Q: The target is a histidine kinase/HSP90-like ATPase domain-containing protein from Bacteroidota.

Target sequence: MTQVETNNILEFHGALTYPVIEDLLLAFTKKTKELELEFIIQKRLYSIMVECLENTLKYHFEINHPLHHHQTELSLSANEDILVLSIGNYVRNAEISKLVTKIDAMNALTLEEQNKLYRESIAKARISDKGGAGLGIIEIARNSRKQLKYFIHKEGIEFSFFIFEISLAKYPSKN

Starting minibinder: MSLPPFILRFLFSIGDEDERVEQLFFFLYDDDDDEEEFEEALERMKAEARATGFSTPEEVERLAERVRELYRERKR

Predicted starting complex, target first:
């Protein structure tokens, strides 16, 4: 088997701030247009990117922790068939079990089950007055349509570096 | 529901109005339907933006609500 060469499309290392996110999204849009993706694939990739950034930013604010734990590592890469978005940040060790449980639960559902869960969650959020909180993982799974991966690199007793890896088919399939 | 602040700021960093509508639509559109319905809905939203305006945060939020409403109607 010949090893497939991956191309790095976008990389970022540092703290996520609103100006940084704006610049990332502009660069992301420009770079993904250069790939000449079908609109639906570009939409799915965009949705995944936005949800990842929103989740990371929200988590950093809610953690309210010293500066060094606001470091984010983000990359988008591609080969002939697959796009891969990877986002890593520090998380509290106490929160890892909940995060893994959510990801594993999404991986256990079919797309139809994920869609049903999403619609139910949206309906509930409207009733609860402030919508949308916590829906990011469902949206990522629905757009990825592949198994979600994560990697955890322990760093002491309070924090670990958590890497979320999302794959997406580069071309639509209507089989 | 209001758009996340960073999405609103991102949208207004885009100079081209059609591209701005496209990015808003990418953020809001639920794609559990096929690609043909997606492209048709996008073209409809671009036409609506041209007719009603898409230059102020209020206009952006109004179109966002129209996209959400369209999506709710399709889940029937």
């Amino acid at each position: 088997m010949t090893q497939v060469e991956t191309n790095n499309i976008l990389e970022f290392h540092g703290a996520l701030t609103y100006p940084v996110i704006e610049d990332l999204l502009l660069a992301f849009t420009k770079k993904t247009k250069e790939l000449e993706l079908e609109f639906i694939i570009q939409k799915r990739l965009y949705s995944i990117m936005v949800e990842c950034l929103e989740n990371t930013l929200k988590y950093h604010f809610e953690i309210n922790h010293p500066l060094h734990h606001h470091q984010t590592e983000l990359s988008l890469s591609a080969n002939e068939d697959i796009l891969v978005l990877s986002i890593g940040n520090y998380v509290r060790n106490a929160e890892i079990s909940k995060l893994v449980t959510k990801i594993d639960a999404m991986n256990a559902l079919t797309l139809e089950e994920q869609n049903k869960l999403y619609r139910e969650s949206i309906a509930k959020a409207r009733i609860s007055d402030k919508g949308g909180a916590g829906l990011g993982i469902i949206e990522i799974a629905r757009n990825s349509r592949k198994q979600l991966k994560y990697f955890i690199h322990k760093e002491g007793i309070e924090f670990s570096f958590f890497i979320f890896e999302i794959s997406l088919a580069k071309y639509p399939s209507k089989n | 529901m209001s758009l996340p602040p960073f999405i609103l700021r991102f949208l207004f960093s885009i100079g081209d109005e059609d591209e701005r509508v496209e990015q808003l639509f990418f953020f809001l559109y639920d794609d559990d339907d096929d690609e043909e319905e997606f492209e048709e809905a996008l073209e409809r939203m671009k036409a609506e933006a041209r007719a009603t305006g898409f230059s102020t945060p209020e206009e952006v939020e109004r179109l966002a609500e129209r996209v959400r409403e369209l999506y709710r109607e399709r889940k029937r």

A: All structures and binding effects here are computed, not measured.

Q: Round 1 is R9K+F26Y+D31E+R74Y. In the binder's first helix, R9 touches target Y18 and forms a salt bridge with E22. In its second, F26 lies against target F39, Q42, K43 and Y46. Loop residue D31 meets target I40 and R44, while R74, in the fourth helix, has no steady contact. Would you expect these mutations to destabilise the complex?

A: No, the complex is likely stabilised, and all four carry forward. K9 keeps the bridge to target E22, and Y26 keeps the same neighbours. E31 adds a salt bridge to target R145. The pose shifts, with binder Y74, F25 and Y29 gathering around target F39, and binder E22 pairing with target K33. The added aromatic packing and charge pairing may explain the gain, but no single mutation can be credited.

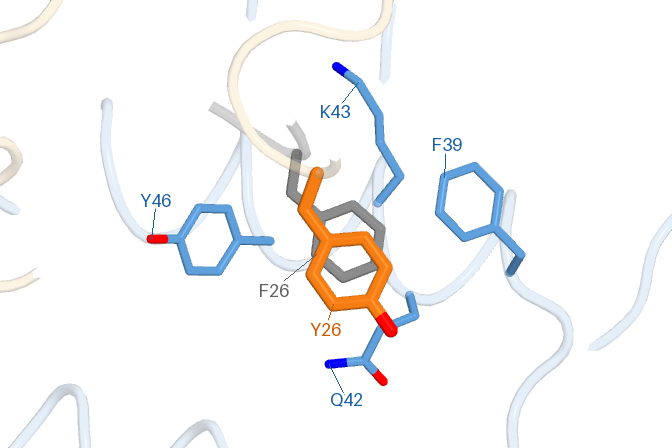
F26Y beside target F39, Q42, K43 and Y46, with the old side chain gray, the new one orange and target residues blue. Each close-up shows one of several predicted models, with close polar atoms joined by dashes; the text goes by what most predictions agree on, which may be fewer bonds.

Q: Round 2 is E37Q, in the third helix, where E37 forms a salt bridge with target R119. Does it improve binding?

A: No, it is predicted to be roughly neutral, so E37 stays. Q37 has no lasting contact, and binder D32 and D33 also lose their links to R119. These links seem to contribute little.

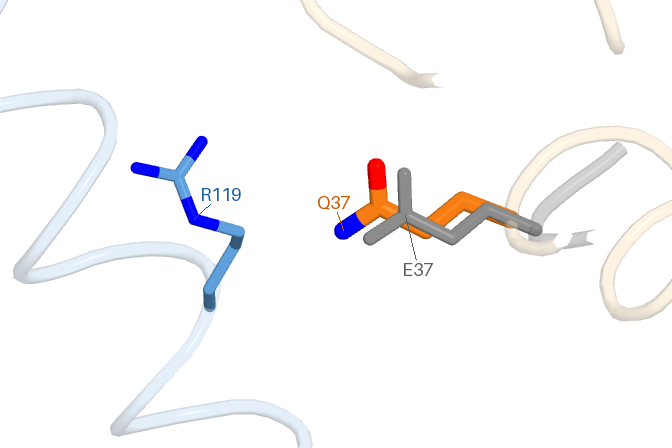
E37Q with target R119.

Q: In round 3, the first helix's F10, which rests on target L25 and L26, becomes tryptophan. Is F10W good or bad for binding?

A: Bad, by prediction, and it is dropped. W10 keeps both leucines and reaches target E22, but binder K9 loses its bridge to that residue. Binder Y26 gains a hydrogen bond to target Q42 while losing its packing against K43. The larger ring may unsettle neighbouring contacts.

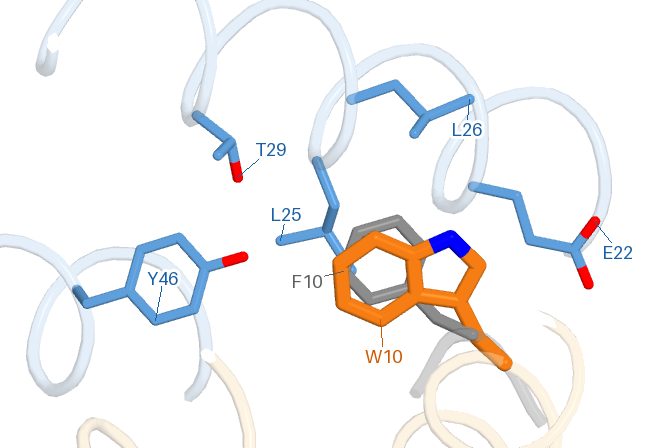
F10W among target E22, L25, L26, T29 and Y46.

Q: Round 4 changes Y74, the fourth-helix residue lying against target F39. Is Y74L an upgrade or a downgrade?

A: Neither; it is modelled as a sideways move, and Y74 stays. Leucine also touches F39, which suggests that this contact needs no aromatic ring from position 74.

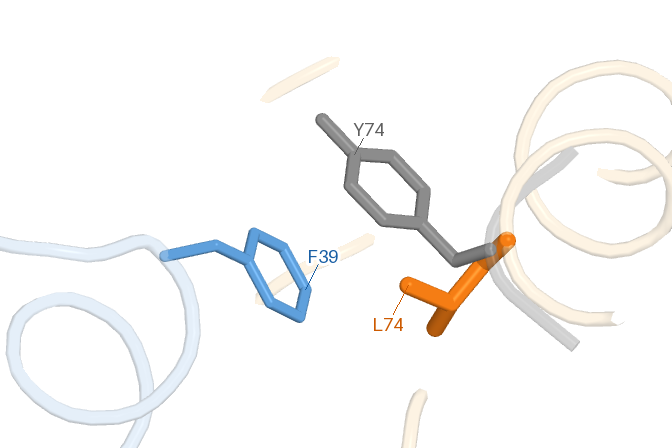
Y74L next to target F39.

Q: Round 5 is D32N. In the binder's loop, D32 hydrogen-bonds to target N115, has a backbone hydrogen bond with R119, and forms salt bridges with R142 and R145. Is this bad news for binding?

A: No, the prediction is neither good nor bad, and D32 remains. N32 bonds to and packs against N115 but gives up the arginine contacts, and binder D33 loses its bridge to target R119. A charge at position 32 appears dispensable.

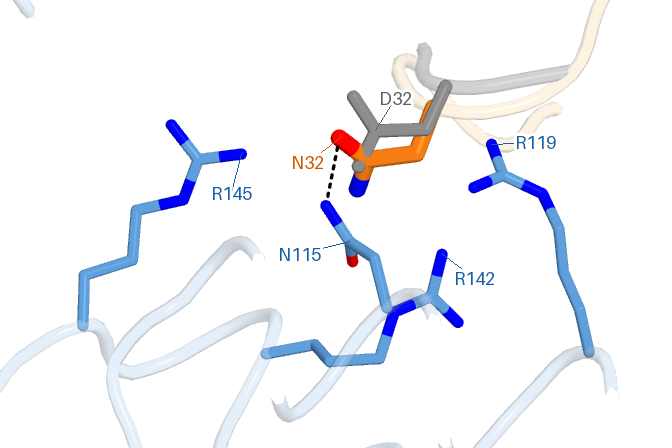
D32N with target N115, R119, R142 and R145.

Q: Round 6 is F6S+Y26R+Y29F+E37L. F6, in the first helix, nestles among target Y18, I21, L53, E54 and L57, and Y26 sits against target F39, Q42, K43 and Y46. Loop residue Y29 touches target F39 and has a backbone hydrogen bond with K43, while E37 pairs with target R119. Would you call the result a stronger or weaker binder?

A: Much weaker, as predicted, and the set is discarded. No reliable bound arrangement emerges, so new contacts cannot be described. Serine plausibly leaves a hydrophobic patch uncovered, and arginine may put a positive charge near target K43, but the four effects cannot be separated.

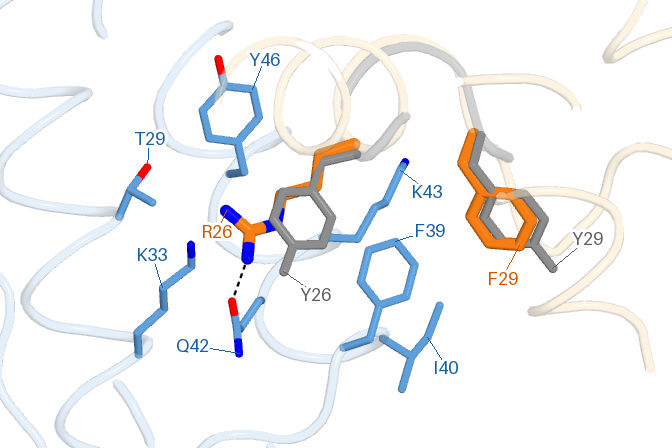
Y26R+Y29F with target residues including F39, I40, Q42, K43 and Y46.

Q: Round 7 returns to binder F10 and its contacts with target L25 and L26. Would you expect F10Y to destabilise the complex?

A: No, the complex is likely stabilised, making this the best design so far. Y10 holds both leucines and extends to target E22, although binder F27 loses touch with target Y46. Tryptophan also reaches E22, so that contact alone is not the explanation. A single ring with a polar tip may better fit this border between oily and charged surface.

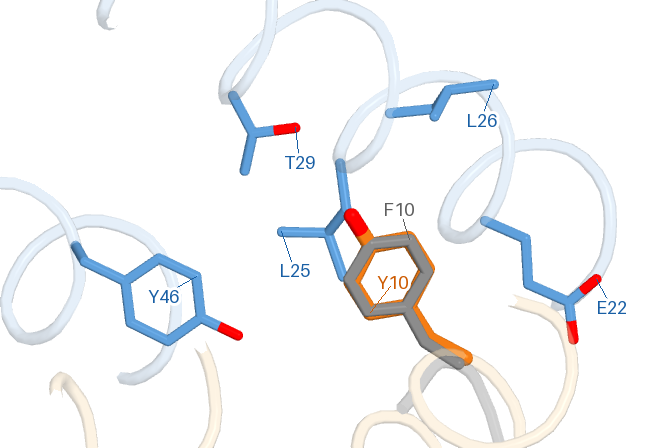
F10Y among target E22, L25, L26, T29 and Y46.

Q: Round 8 is K9I, in the first helix, where K9 now only grazes target Y18 and E22. Does it improve binding?

A: No, the computed effect is roughly neutral, and K9 stays. I9 finds no steady partner. Binder E19 and Q23 gain hydrogen bonds to target T29, while binder P4 leaves target E54. With lysine so loosely engaged, there is probably little to lose.

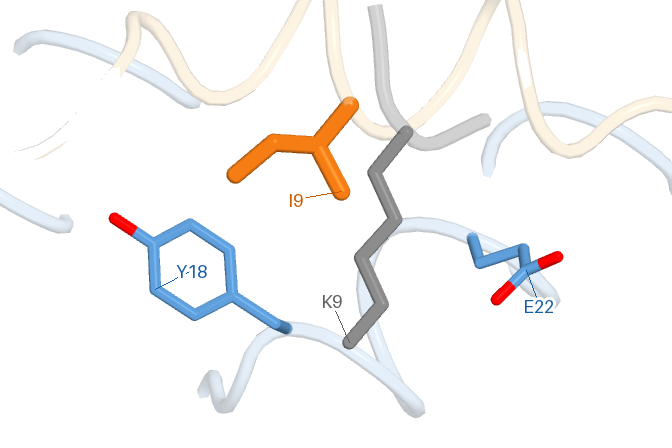
K9I near target Y18 and E22.

Q: Round 9 shortens E37, the third-helix acid paired with target R119. Good or bad for binding: E37D?

A: Neither, according to the prediction, so E37 is retained. D37 loses the salt bridge, and binder F27 regains target Y46. As with glutamine, the bridge looks expendable, perhaps because water competes for it.

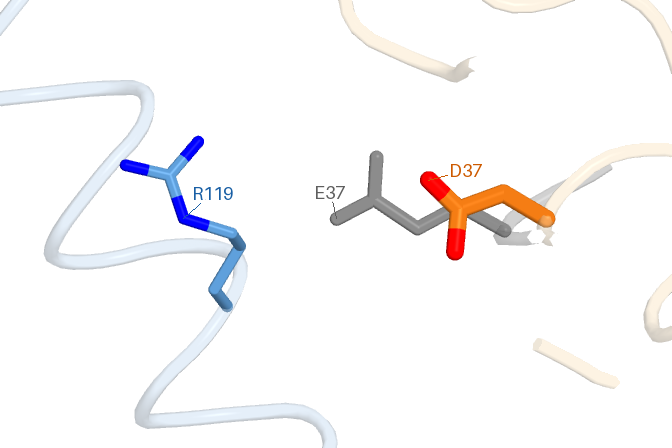
E37D with target R119.

Q: Round 10 lengthens loop residue D32, which bonds to target N115 and R119 and pairs with R142 and R145. Is D32E an upgrade or a downgrade?

A: A predicted upgrade, and it carries forward. E32 packs against N115 and keeps the backbone bond with R119, but loses the N115 hydrogen bond and both salt bridges. Binder F27 again meets target Y46. The contacts do not readily explain the gain, since asparagine also packs against N115 without benefit. The extra length may let the loop settle more comfortably.

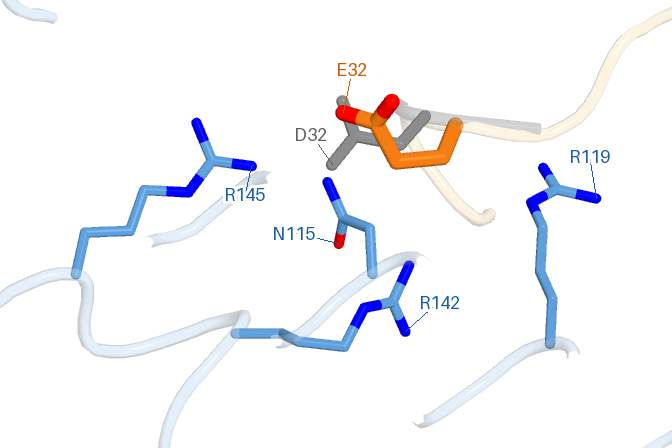
D32E with target N115, R119, R142 and R145.

Q: Round 11 is D33G, removing a loop side chain that forms a salt bridge with target R119. Is that bad news for binding?

A: No, binding is expected to stay about the same, and D33 is kept. Glycine only brushes R119. Binder E32 gains a hydrogen bond to target N115 and a bridge to R145, while binder Q23, Y26 and Y29 give up contacts. These changes may offset one another.

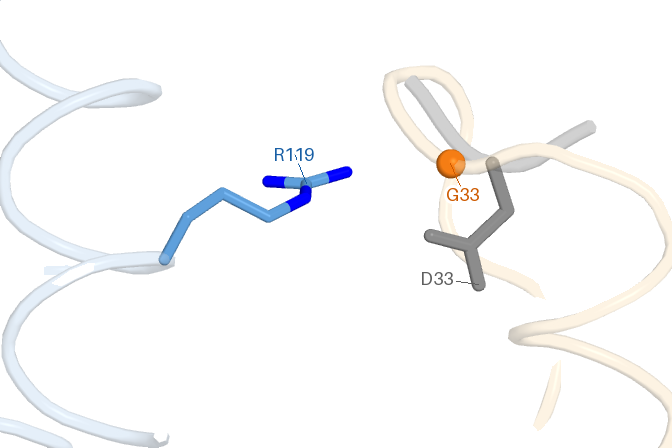
D33G near target R119.

Q: Round 12 is D30L. In the same loop, D30 forms a salt bridge with target R142 but lies close to the negatively charged target E139. Would the result be a stronger or weaker binder?

A: Far weaker in the prediction, so D30 stays. Leucine makes only glancing contact with target K43, Y118, E139 and R142. Binder Y26 and Y29 each lose a contact with K43, and E32 trades its bond with target R119 for a bridge to R145. Aspartate probably anchors the loop in a charged site that suits an oily side chain poorly, outweighing any repulsion from E139.

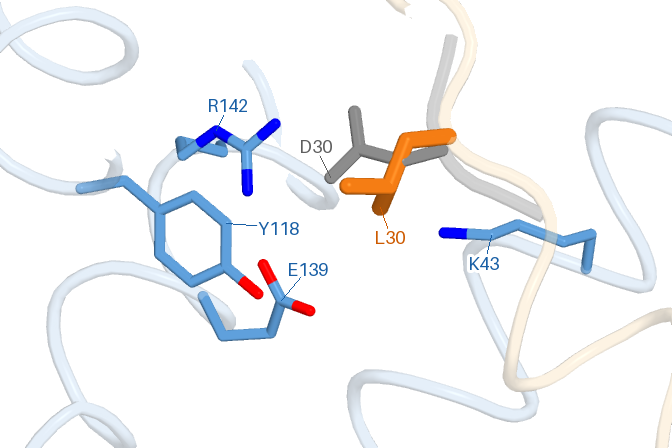
D30L among target K43, Y118, E139 and R142.

Q: Round 13 revisits loop residue D33, paired with target R119. Would you expect D33E to destabilise the complex?

A: No, stability likely stays the same, and the mutation is not kept. E33 just skims target Y118 and R119, while binder E32 picks up bonds to target N115 and R145. Together with glycine, this suggests that position 33 is tolerant.

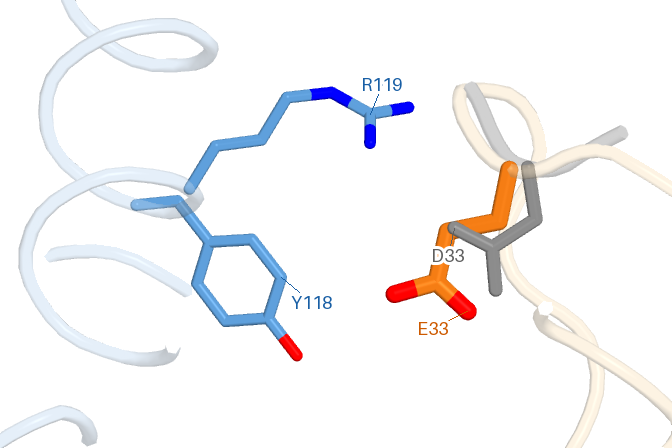
D33E near target Y118 and R119.

Q: Round 14 is P4L. P4 precedes the binder's first helix and leans on target E54. Does this improve binding?

A: No, it is modelled as roughly neutral, and P4 remains. Leucine makes no steady contact. Elsewhere, binder D30 and D33 gain contacts with target Y118 and E32 bonds to target N115, while Y26 loses its backbone bond with target K43. The proline's contact seems peripheral.

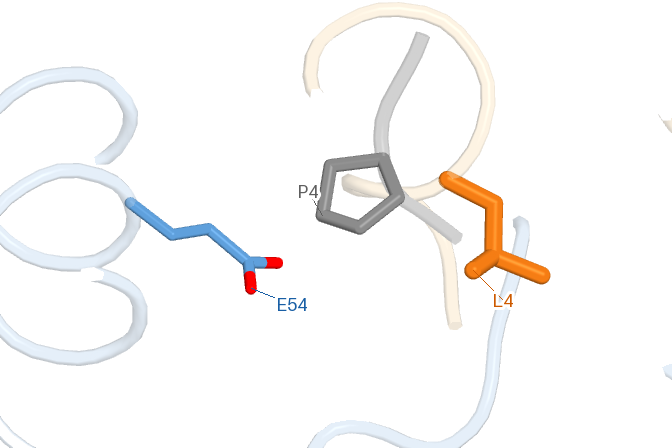
P4L beside target E54.

Q: Round 15 is Y26F+E31D+E32D+E37D. Y26, in the second helix, contacts target F39, Q42, K43 and Y46, with a backbone bond to K43. In the loop, E31 meets target I40, R44 and R145, and E32 meets target N115 and R119. The third helix's E37 also pairs with R119. Good or bad for binding?

A: Very bad, by prediction, and none is kept. F26 loses K43, whereas the shortened acids keep their partners and D32 adds a bridge to target R142. Binder Y10 exchanges target E22 for T29, which binder Q23 leaves. Several small shifts may add up, but the contacts hardly explain so large a drop. E32D reverses an earlier gain, yet cannot be singled out here.

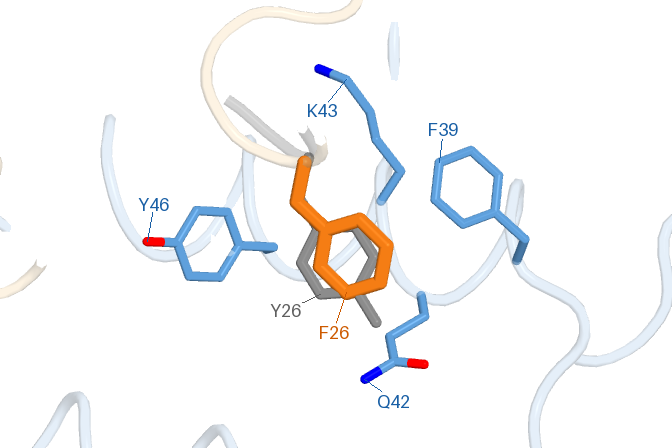
Y26F with target F39, Q42, K43 and Y46.

Q: Round 16 removes the hydroxyl from Y10, which lies in the first helix against target E22, L25 and L26. Is Y10F an upgrade or a downgrade?

A: A computed downgrade, so Y10 stays. Phenylalanine keeps the leucines but loses E22, and binder Y26 and Y29 each shed a contact with target K43. This agrees with round 7 and suggests that the hydroxyl helps seat the ring.

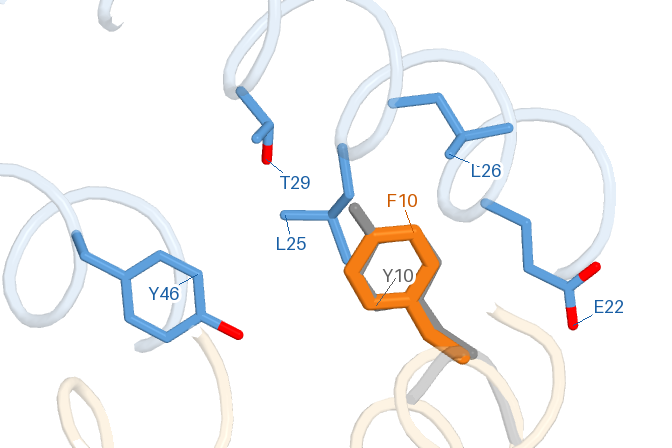
Y10F among target E22, L25, L26, T29 and Y46.

Q: Round 17 is F27L, in the second helix, where F27 presses against target Y46 and V50. Would you call the result stronger or weaker?

A: Stronger, as predicted, and it is kept. L27 touches the same residues. Target Y18 gains packing from binder K9 and a backbone hydrogen bond with Y10, while losing binder F6. Binder Q23 and Y29 also lose some packing. The smaller side chain may let the helices settle differently against the target.

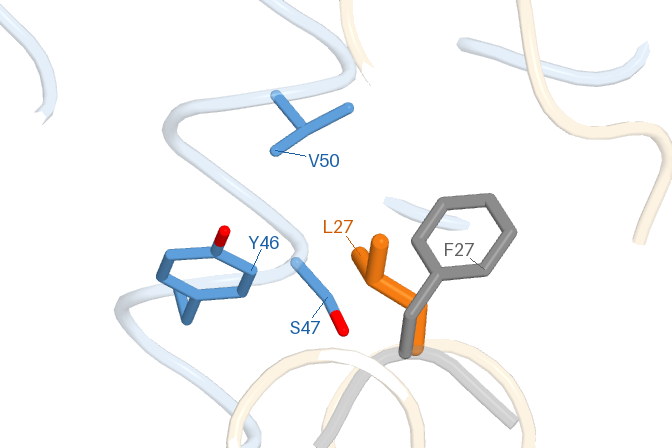
F27L with target Y46, S47 and V50.

Q: Which design is best overall?

A: The one from round 17, carrying R9K+F10Y+F26Y+F27L+D31E+D32E+R74Y. It is predicted to bind far better than the start, and its interface is modelled with confidence.

Its sequence: MSLPPFILKYLFSIGDEDERVEQLFYLLYDEEDDEEEFEEALERMKAEARATGFSTPEEVERLAERVRELYREYKR

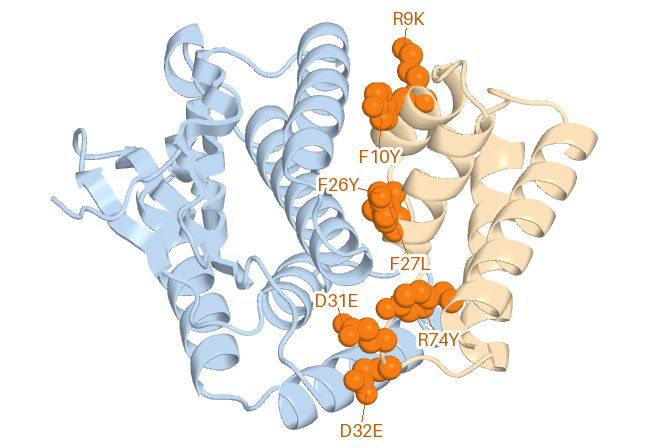
The whole final complex, with the target pale blue, the binder pale orange and side chains that differ from the start as orange spheres.

Q: What does this target want from a binder?

A: The predictions favour hydrophobic packing from the first two helices, alongside an acidic loop. Binder F6 covers target I21, L53 and L57, and Y26 sits among target F39, Q42, K43 and Y46, although neither position is tested alone. At binder position 10, tyrosine beats phenylalanine and tryptophan. At 27, leucine beats phenylalanine. Binder F25, Y29 and Y74 surround target F39, with leucine serving about as well at 74.

In the loop, the predictions favour D30 facing target R142 and glutamate at 32 beside target N115. Binder E31 pairs with target R44 and R145, though its own contribution is not isolated. Binder positions 4, 9, 33 and 37 tolerate the single mutations tried, so not every salt bridge needs preserving.

They argue against an oily replacement for D30, a bulky double ring at 10, and the combination that strips the rings from 6 and 26. They also disfavour shortening the acids at 31, 32 and 37 while removing the Y26 hydroxyl, however mild each mutation looks.